# Nanobody substitutions against a Pelosinus helix-turn-helix domain protein

Our target was a helix-turn-helix domain protein from Pelosinus.

Target sequence: MSSNKLGNYIKNIRGNMSLRDFAKLCGISHTHIDSIEKGVDPRTNKTVRPTVETLNKISLGAGISIKKLVDLSMDITSDEIPLIQSKEAKCKDLIEFLKQPEVLLDGKLLTEEDKAKIKASLKIIFHDVKQEKKREKS

Starting nanobody, numbered sequentially along the chain: QVQLQESGGGLVQPGGSLRLSCIASGRTSDIFRTGWFRQVPGKERTFVSGINLYNGRAYYVNSVKGRFTISRDRAKNTVYLQMNSLKPEDTAVYYCAAVDYWTAKWYWGQGTQVTVSS

Computed backbone of the complex, before any changes:
Amino acid sequence: MSSNKLGNYIKNIRGNMSLRDFAKLCGISHTHIDSIEKGVDPRTNKTVRPTVETLNKISLGAGISIKKLVDLSMDITSDEIPLIQSKEAKCKDLIEFLKQPEVLLDGKLLTEEDKAKIKASLKIIFHDVKQEKKREKS
Amino acid sequence: QVQLQESGGGLVQPGGSLRLSCIASGRTSDIFRTGWFRQVPGKERTFVSGINLYNGRAYYVNSVKGRFTISRDRAKNTVYLQMNSLKPEDTAVYYCAAVDYWTAKWYWGQGTQVTVSS
């Protein structure tokens, strides 16, 4: 039994979607998705090694970074965030980020009290910015 | 660690409209896809529509294309399903679902009943 990190990840990401629906999302055949998930071509019993083009279709369809899919296809675990979300990653909601339980500042874990102080300070800053923009418009 | 709460279901006549809401709470920062499934008693839960939260791409099964629209409000951690031109075959319990980008773990809501009947 060989490792199949890519196939296992794809199967889990598909979840309760049918093979047909997920294949349609990605723009590849459902038998191709099935082969990738199993890691073998059922006709030939040969290992399935998806092409870069196939991985790119899955990347664009399912919203997964191409590097993550390539790493998984080589049985490497990747912590890289999806490149295709770069616009939204650049526009992260700072308040939502602070809600996470393990937030570091300069390598030190923020307490909930620290987070509250940061949130209060940010409200003051954004209030001043909004007041300046109102004056410019009027 | 992620909780999903649906609302907006109800009874409606054929041709009518409903808007479902799914509010996510908890550790939502790694959720990258949210969507809707539906289940008729005695049958498997089937996919209806989904949205990739990173790039905004929406996807629909053929039977609802042109009638249903999925959308999101990132500030409220909410995903909506606008259901127009409803048909009796749309009658089901509708579940919100979300999947974590890193672990591929799925989270489910409790479901909301949609009944389309004369």

Every structure and outcome here came from a prediction model and may not reflect real binding.

## 1. D100W + Y101N + A104F

We began in CDR3. Asp100 grazed target Ile13, and Ala104 lay against target Tyr9, Asn12 and Ile13. Tyr101 hydrogen-bonded to target Tyr9 and Ser65 and rested on Ile64, Lys68 and Pro82.

Modeling suggested that the binder lost much of its affinity. No reliable pose emerged, so the starting design remained our template. Crowding near Ile13 or disrupted bonds at 101 could have been responsible.

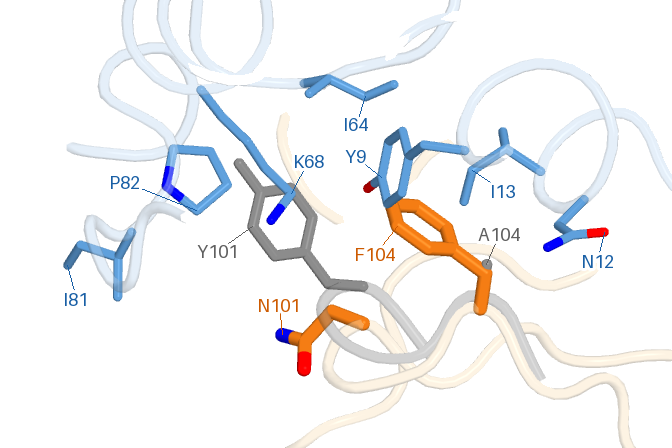
Y101N and A104F overlaid on the earlier pose near target Tyr9, Ile13 and Ile64, with old side chains gray, new ones orange and target residues blue. Throughout, dashed lines are the polar contacts of just the one model drawn; the discussion ignores those that don't recur across predictions.

## 2. F32I

In CDR1, Phe32 sat against target Ile13 and Gly63. According to the prediction, this variant bound worse than the template.

Ile32 only brushed those residues, Ala62 and Ile64. The binder shifted, and CDR3 lost its packing on target Asp79, Glu80 and Pro82. The shorter side chain apparently filled this arrangement less well.

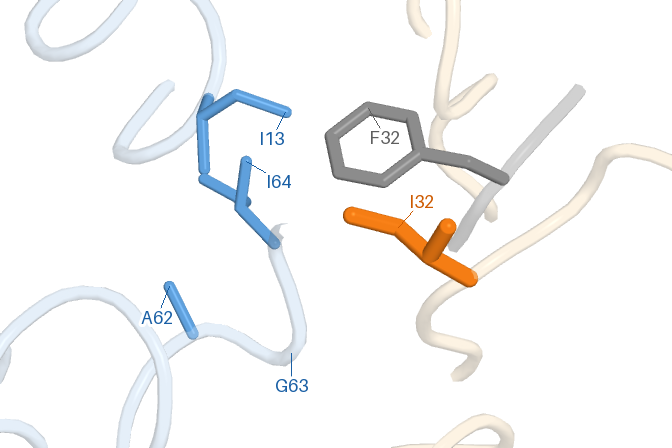
F32I beside target Ile13, Ala62, Gly63 and Ile64.

## 3. L53I + Y101K

Leu53, in CDR2, had no lasting target contact, while Tyr101 held its bonds to target Tyr9 and Ser65. From what the model said, the pair likely weakened binding severely.

There was no dependable pose. A lysine near target Lys68 might be repelled, though neither substitution was tested alone.

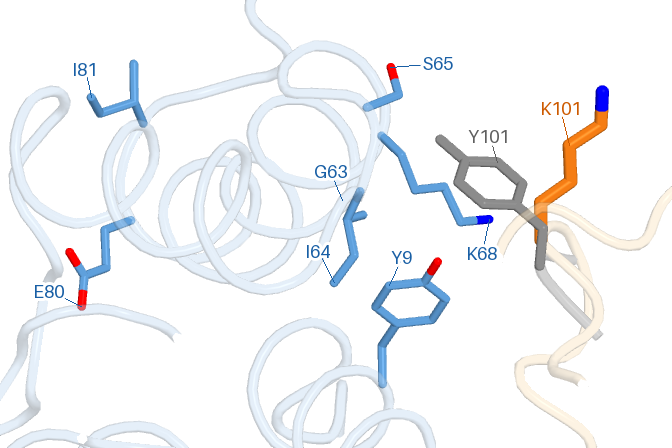
Y101K near target Tyr9, Ser65 and Lys68.

## 4. N52D + Y54F + N55Y

Here we stayed in CDR2. Asn52 bonded to the backbone of target Ala62, Tyr54 leaned on Pro82 and Gln85, and Asn55 skimmed Leu60, Ile84 and Glu88. This variant's predicted binding was weaker than the template's.

The model could not place it with confidence. Aspartate lacks asparagine's side-chain hydrogen-bond donor, which offered one possible explanation among several.

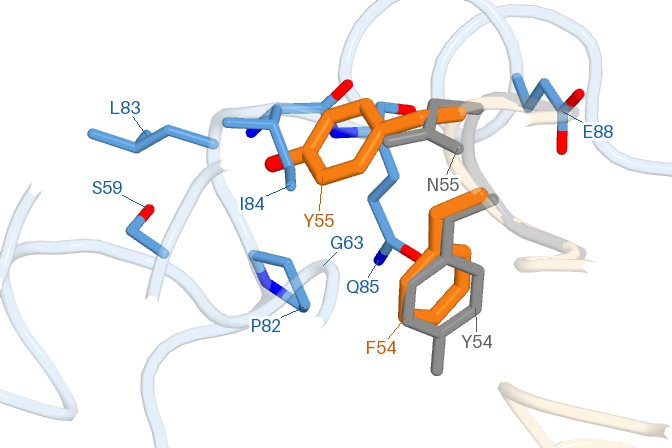
Y54F and N55Y overlaid on the earlier pose near target Pro82, Gln85 and Glu88.

## 5. R27N

Arg27, in CDR1, made no steady contact with the target. Modeling suggested that the binder retained about the same affinity.

Asn27 found no partner either, as one might expect outside the interface, and we kept the template.

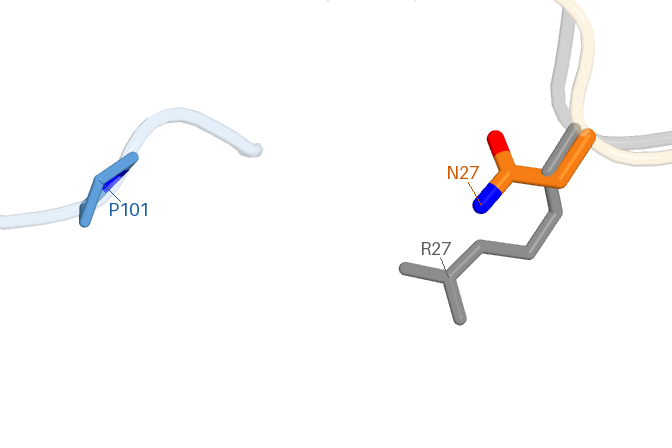
R27N with target Pro101.

## 6. Y101E

Next came a lone substitution at Tyr101, whose contacts included target Ile64, Ser65 and Lys68. According to the prediction, the variant bound far worse.

No credible pose formed. Although glutamate could in principle pair with Lys68, it apparently could not replace tyrosine in these surroundings.

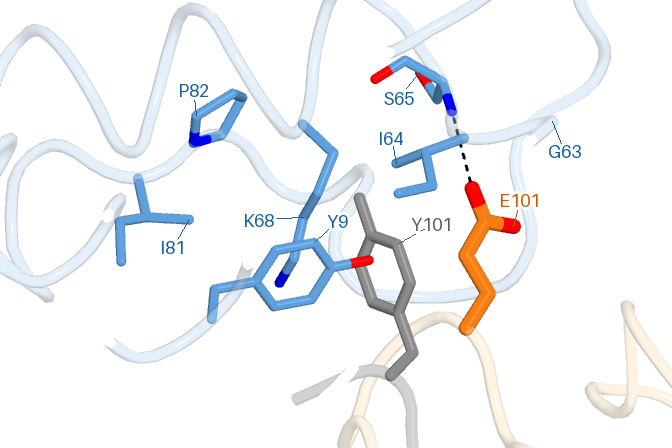
Y101E near target Ile64, Ser65 and Lys68.

## 7. W102D

The neighboring Trp102 lay across target Asp79, Glu80 and Ile81. From what the model said, this substitution likely had little effect on binding.

The pose moved, Asp102 formed a salt bridge with target Lys68, and binder Tyr101 left Pro82. The charge pair may have offset the lost packing. The template stood.

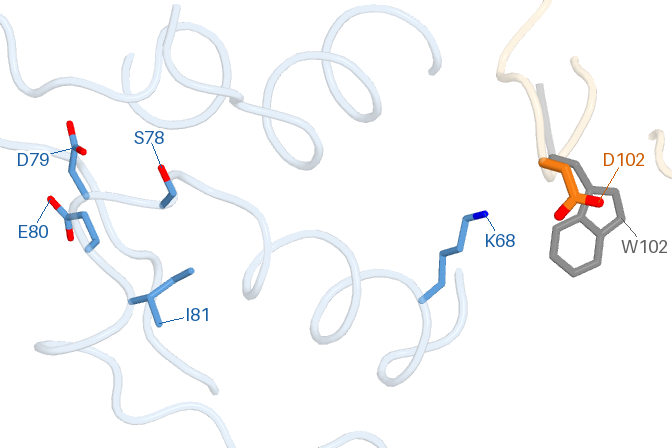
W102D among target Lys68, Asp79, Glu80 and Ile81.

## 8. I31L + V99L + A104G

Ile31, in CDR1, had no regular partner. In CDR3, Val99 just reached target Ile13, and Ala104 nestled against Tyr9, Asn12 and Ile13. Predicted binding for this variant was far weaker than the template's.

Its placement was uncertain. Glycine removes alanine's methyl group and loosens the backbone, but the leucines could also have contributed.

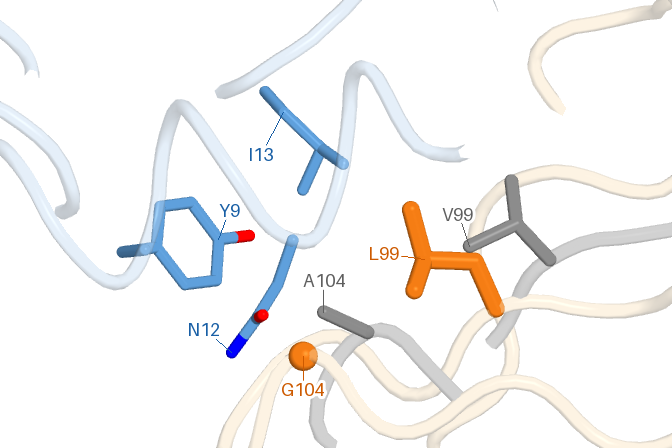
A104G and V99L near target Tyr9, Asn12 and Ile13.

## 9. Y54S

We returned to CDR2, where Tyr54 rested on target Pro82 and Gln85. Modeling suggested that the binder gained affinity, and this design became the template.

The binder repositioned: Ser54 lightly touched target Gly63, and Asn52 now packed against it. CDR3 gave up its contacts with target Asp79, Glu80 and Pro82. Removing the ring plausibly let CDR2 settle closer to the Gly63 loop.

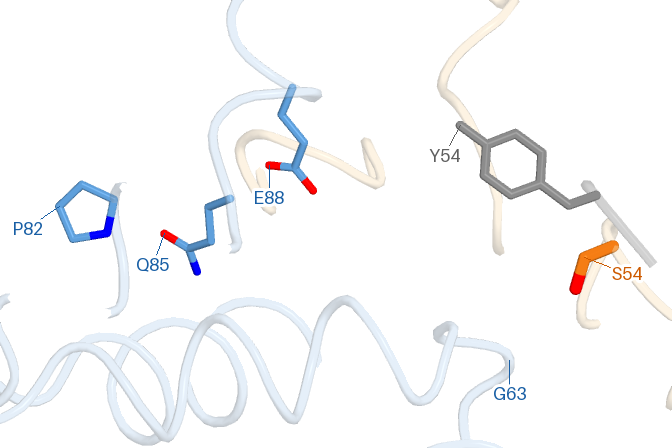
Y54S with target Gly63, Pro82 and Gln85.

## 10. R57F + Y101F

In this template, Arg57 of CDR2 bonded to the backbones of target Leu25, Leu60 and Gly61. Tyr101 still engaged target Tyr9, Ile64, Ser65 and Lys68. According to the prediction, the variant bound much worse.

It had no trustworthy pose. Both substitutions removed hydrogen-bonding groups, and their effects could not be separated.

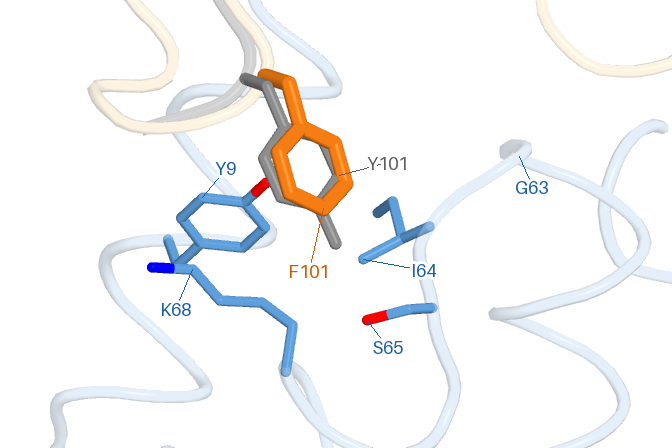
Y101F near target Tyr9, Ile64, Ser65 and Lys68.

## 11. N52I + R57I

Asn52 bonded to the backbone of target Gly61 and touched Gly63, while Arg57 made the backbone bonds we just saw. From what the model said, the pair likely left binding about unchanged, so the template stayed.

In a shifted pose, Ile52 kept the Gly63 contact, Ile57 disengaged, and binder Ala104 gained packing on target Ile13. These side-chain hydrogen bonds therefore seemed dispensable, perhaps because packing compensated.

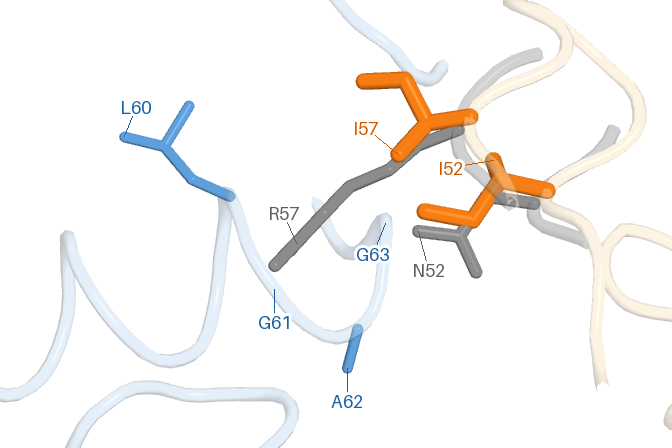
N52I and R57I near target Leu60, Gly61 and Gly63, with the old binder overlaid on the new pose.

## 12. Y101E

This substitution came up again, now with Ser54 present and Tyr101 still against target Ile64 and Lys68. Its predicted binding was far weaker than the template's.

Again no convincing pose appeared, suggesting that the CDR2 change alone did not accommodate glutamate.

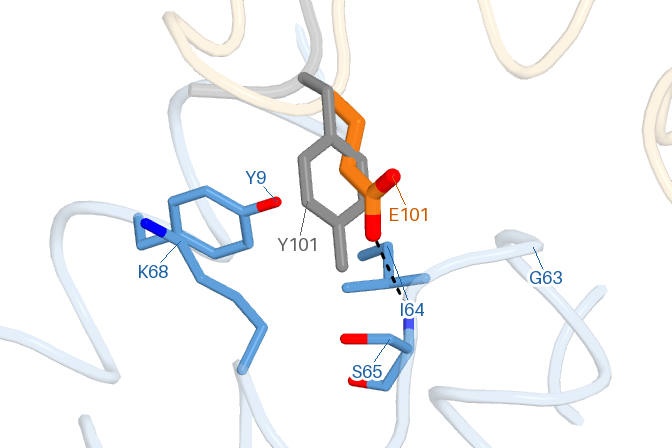
Y101E beside target Tyr9, Ile64, Ser65 and Lys68.

## 13. R33W + V99F + Y101Q

Arg33, in CDR1, bonded to the backbone of target Ile13, Val99 packed against that residue, and Tyr101 held its usual contacts. Modeling suggested a large loss of affinity.

The model found no secure placement. The added rings may have crowded Ile13, although replacing Tyr101 might have been enough.

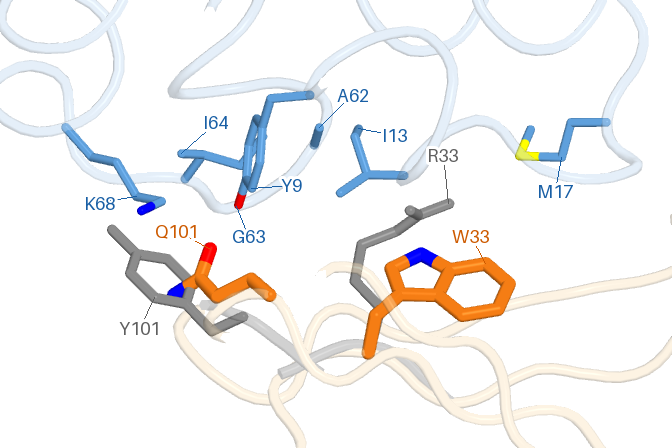
Y101Q and R33W overlaid on the earlier pose near target Tyr9, Ile13 and Ile64.

## 14. F32I + A58I + Y101E

Phe32 now contacted target Ile13, Gly63 and Ile64. Ala58, in CDR2, had no steady partner, and Tyr101 bonded to target Tyr9 and Ser65. According to the prediction, this variant bound better, and it became the template.

Ile32 and Glu101 both packed on target Ile64, and Glu101 preserved the Tyr9 and Ser65 bonds. Ile58 stayed clear of the target. Elsewhere, binder Arg33 met Ala62, Asn55 bonded to Leu60's backbone, and Tyr59 bonded to Asp21. Binder Phe37 lost Met17, and Arg57 lost its Gly61 bond.

Notice that F32I and Y101E had each been unfavorable alone. Perhaps they fitted around Ile64 together, but Ile58 could also have mattered.

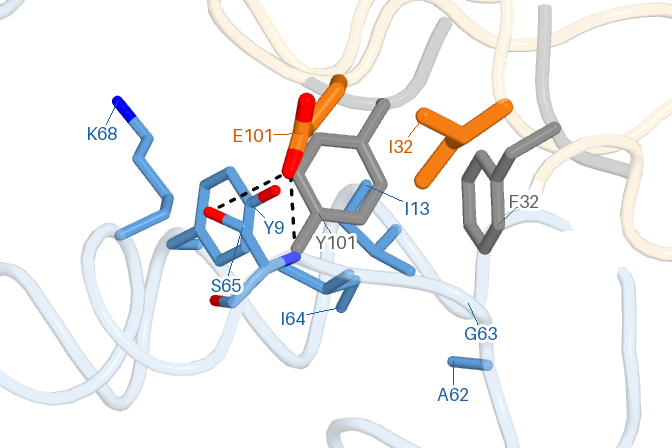
Y101E and F32I around target Tyr9, Ile64 and Ser65.

## 15. I32V + E101D

Ile32 and Glu101 both touched target Ile64, with Glu101 also bonded to Tyr9 and Ser65. From what the model said, this pair likely diminished binding sharply.

No reliable pose remained. Each side chain kept its character but lost a carbon, so insufficient reach was a reasonable guess.

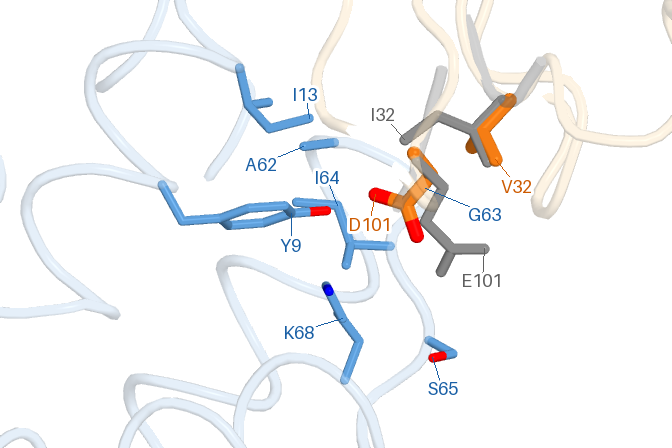
E101D and I32V overlaid on the earlier pose near target Ile64 and Ser65.

## 16. D100L + W102D

Asp100 grazed target Ile13, while Trp102 packed on target Lys68 and bonded to it through the backbone. This variant's predicted binding was stronger, and we carried both substitutions forward.

Leu100 still only brushed Ile13, and Asp102 kept the backbone bond without the packing. The contacts did not explain the gain. Aspartate may suit the positive Lys68, but W102D alone had been neutral on the starting template.

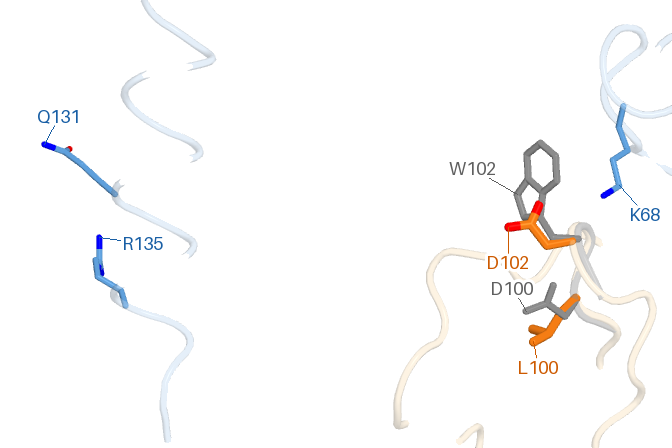
W102D and D100L with target Lys68, Gln131 and Arg135.

## 17. T34I

Thr34, in CDR1, had no persistent target contact. Modeling suggested that the binder kept roughly the same affinity.

Ile34 likewise stayed out of the interface, which probably explained the result, and the template was unchanged.

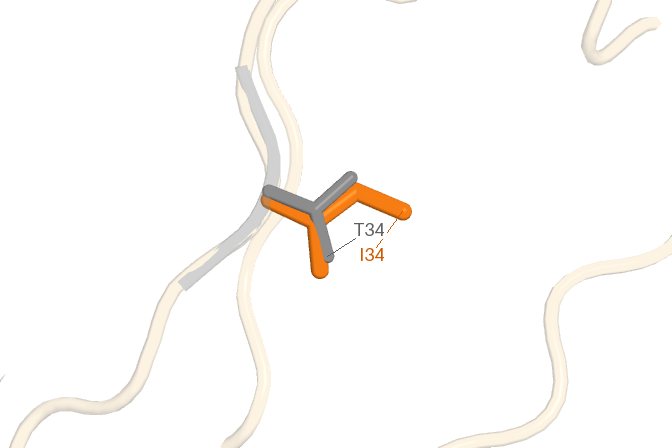
T34I, with no target residue close enough to draw.

## What the predictions favored

Design 16 was the best overall, carrying F32I + Y54S + A58I + D100L + Y101E + W102D. Its interface was confidently modeled, and its predicted binding was far better than at the start.

Final sequence: QVQLQESGGGLVQPGGSLRLSCIASGRTSDIIRTGWFRQVPGKERTFVSGINLSNGRIYYVNSVKGRFTISRDRAKNTVYLQMNSLKPEDTAVYYCAAVLEDTAKWYWGQGTQVTVSS

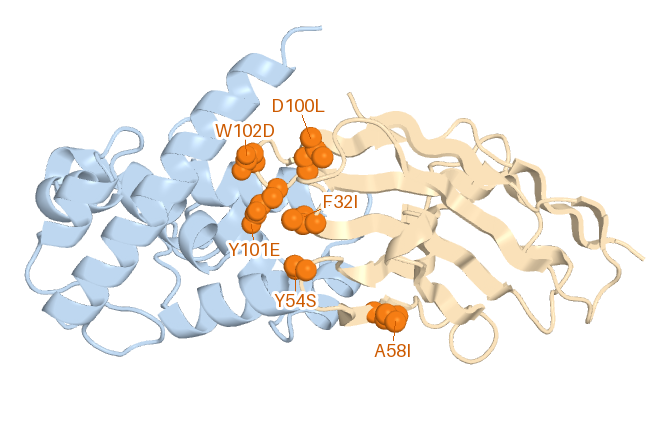
The final complex, with the target pale blue, the binder pale orange and side chains differing from the start as orange spheres.

So what did this target want? The predictions favored a CDR3 residue at 101 that reached target Ile64 and bonded to Tyr9 and Ser65. Tyrosine served, as did glutamate when accompanied by Ile32 and Ile58. Small Ala104 and aromatic Trp106 covered the target helix at Asn12 and Ile13, with Asp102 beside Lys68. Framework aromatics Phe37, Phe47 and Trp108 rested on the target's Asn16–Met17 loop.

In CDR2, the predictions favored a small serine at 54, bonded to target Gly63's backbone. Polar Asn52, Asn55 and Arg57 bonded to nearby target backbone, although 52 and 57 tolerated isoleucine together. Tyr59 lay against the target helix bearing Asp21, Lys24 and Leu25.

The predictions argued against changing 32 or 101 in isolation, shortening Ile32 and Glu101 together, and combinations that altered Ala104 or added bulk near target Ile13.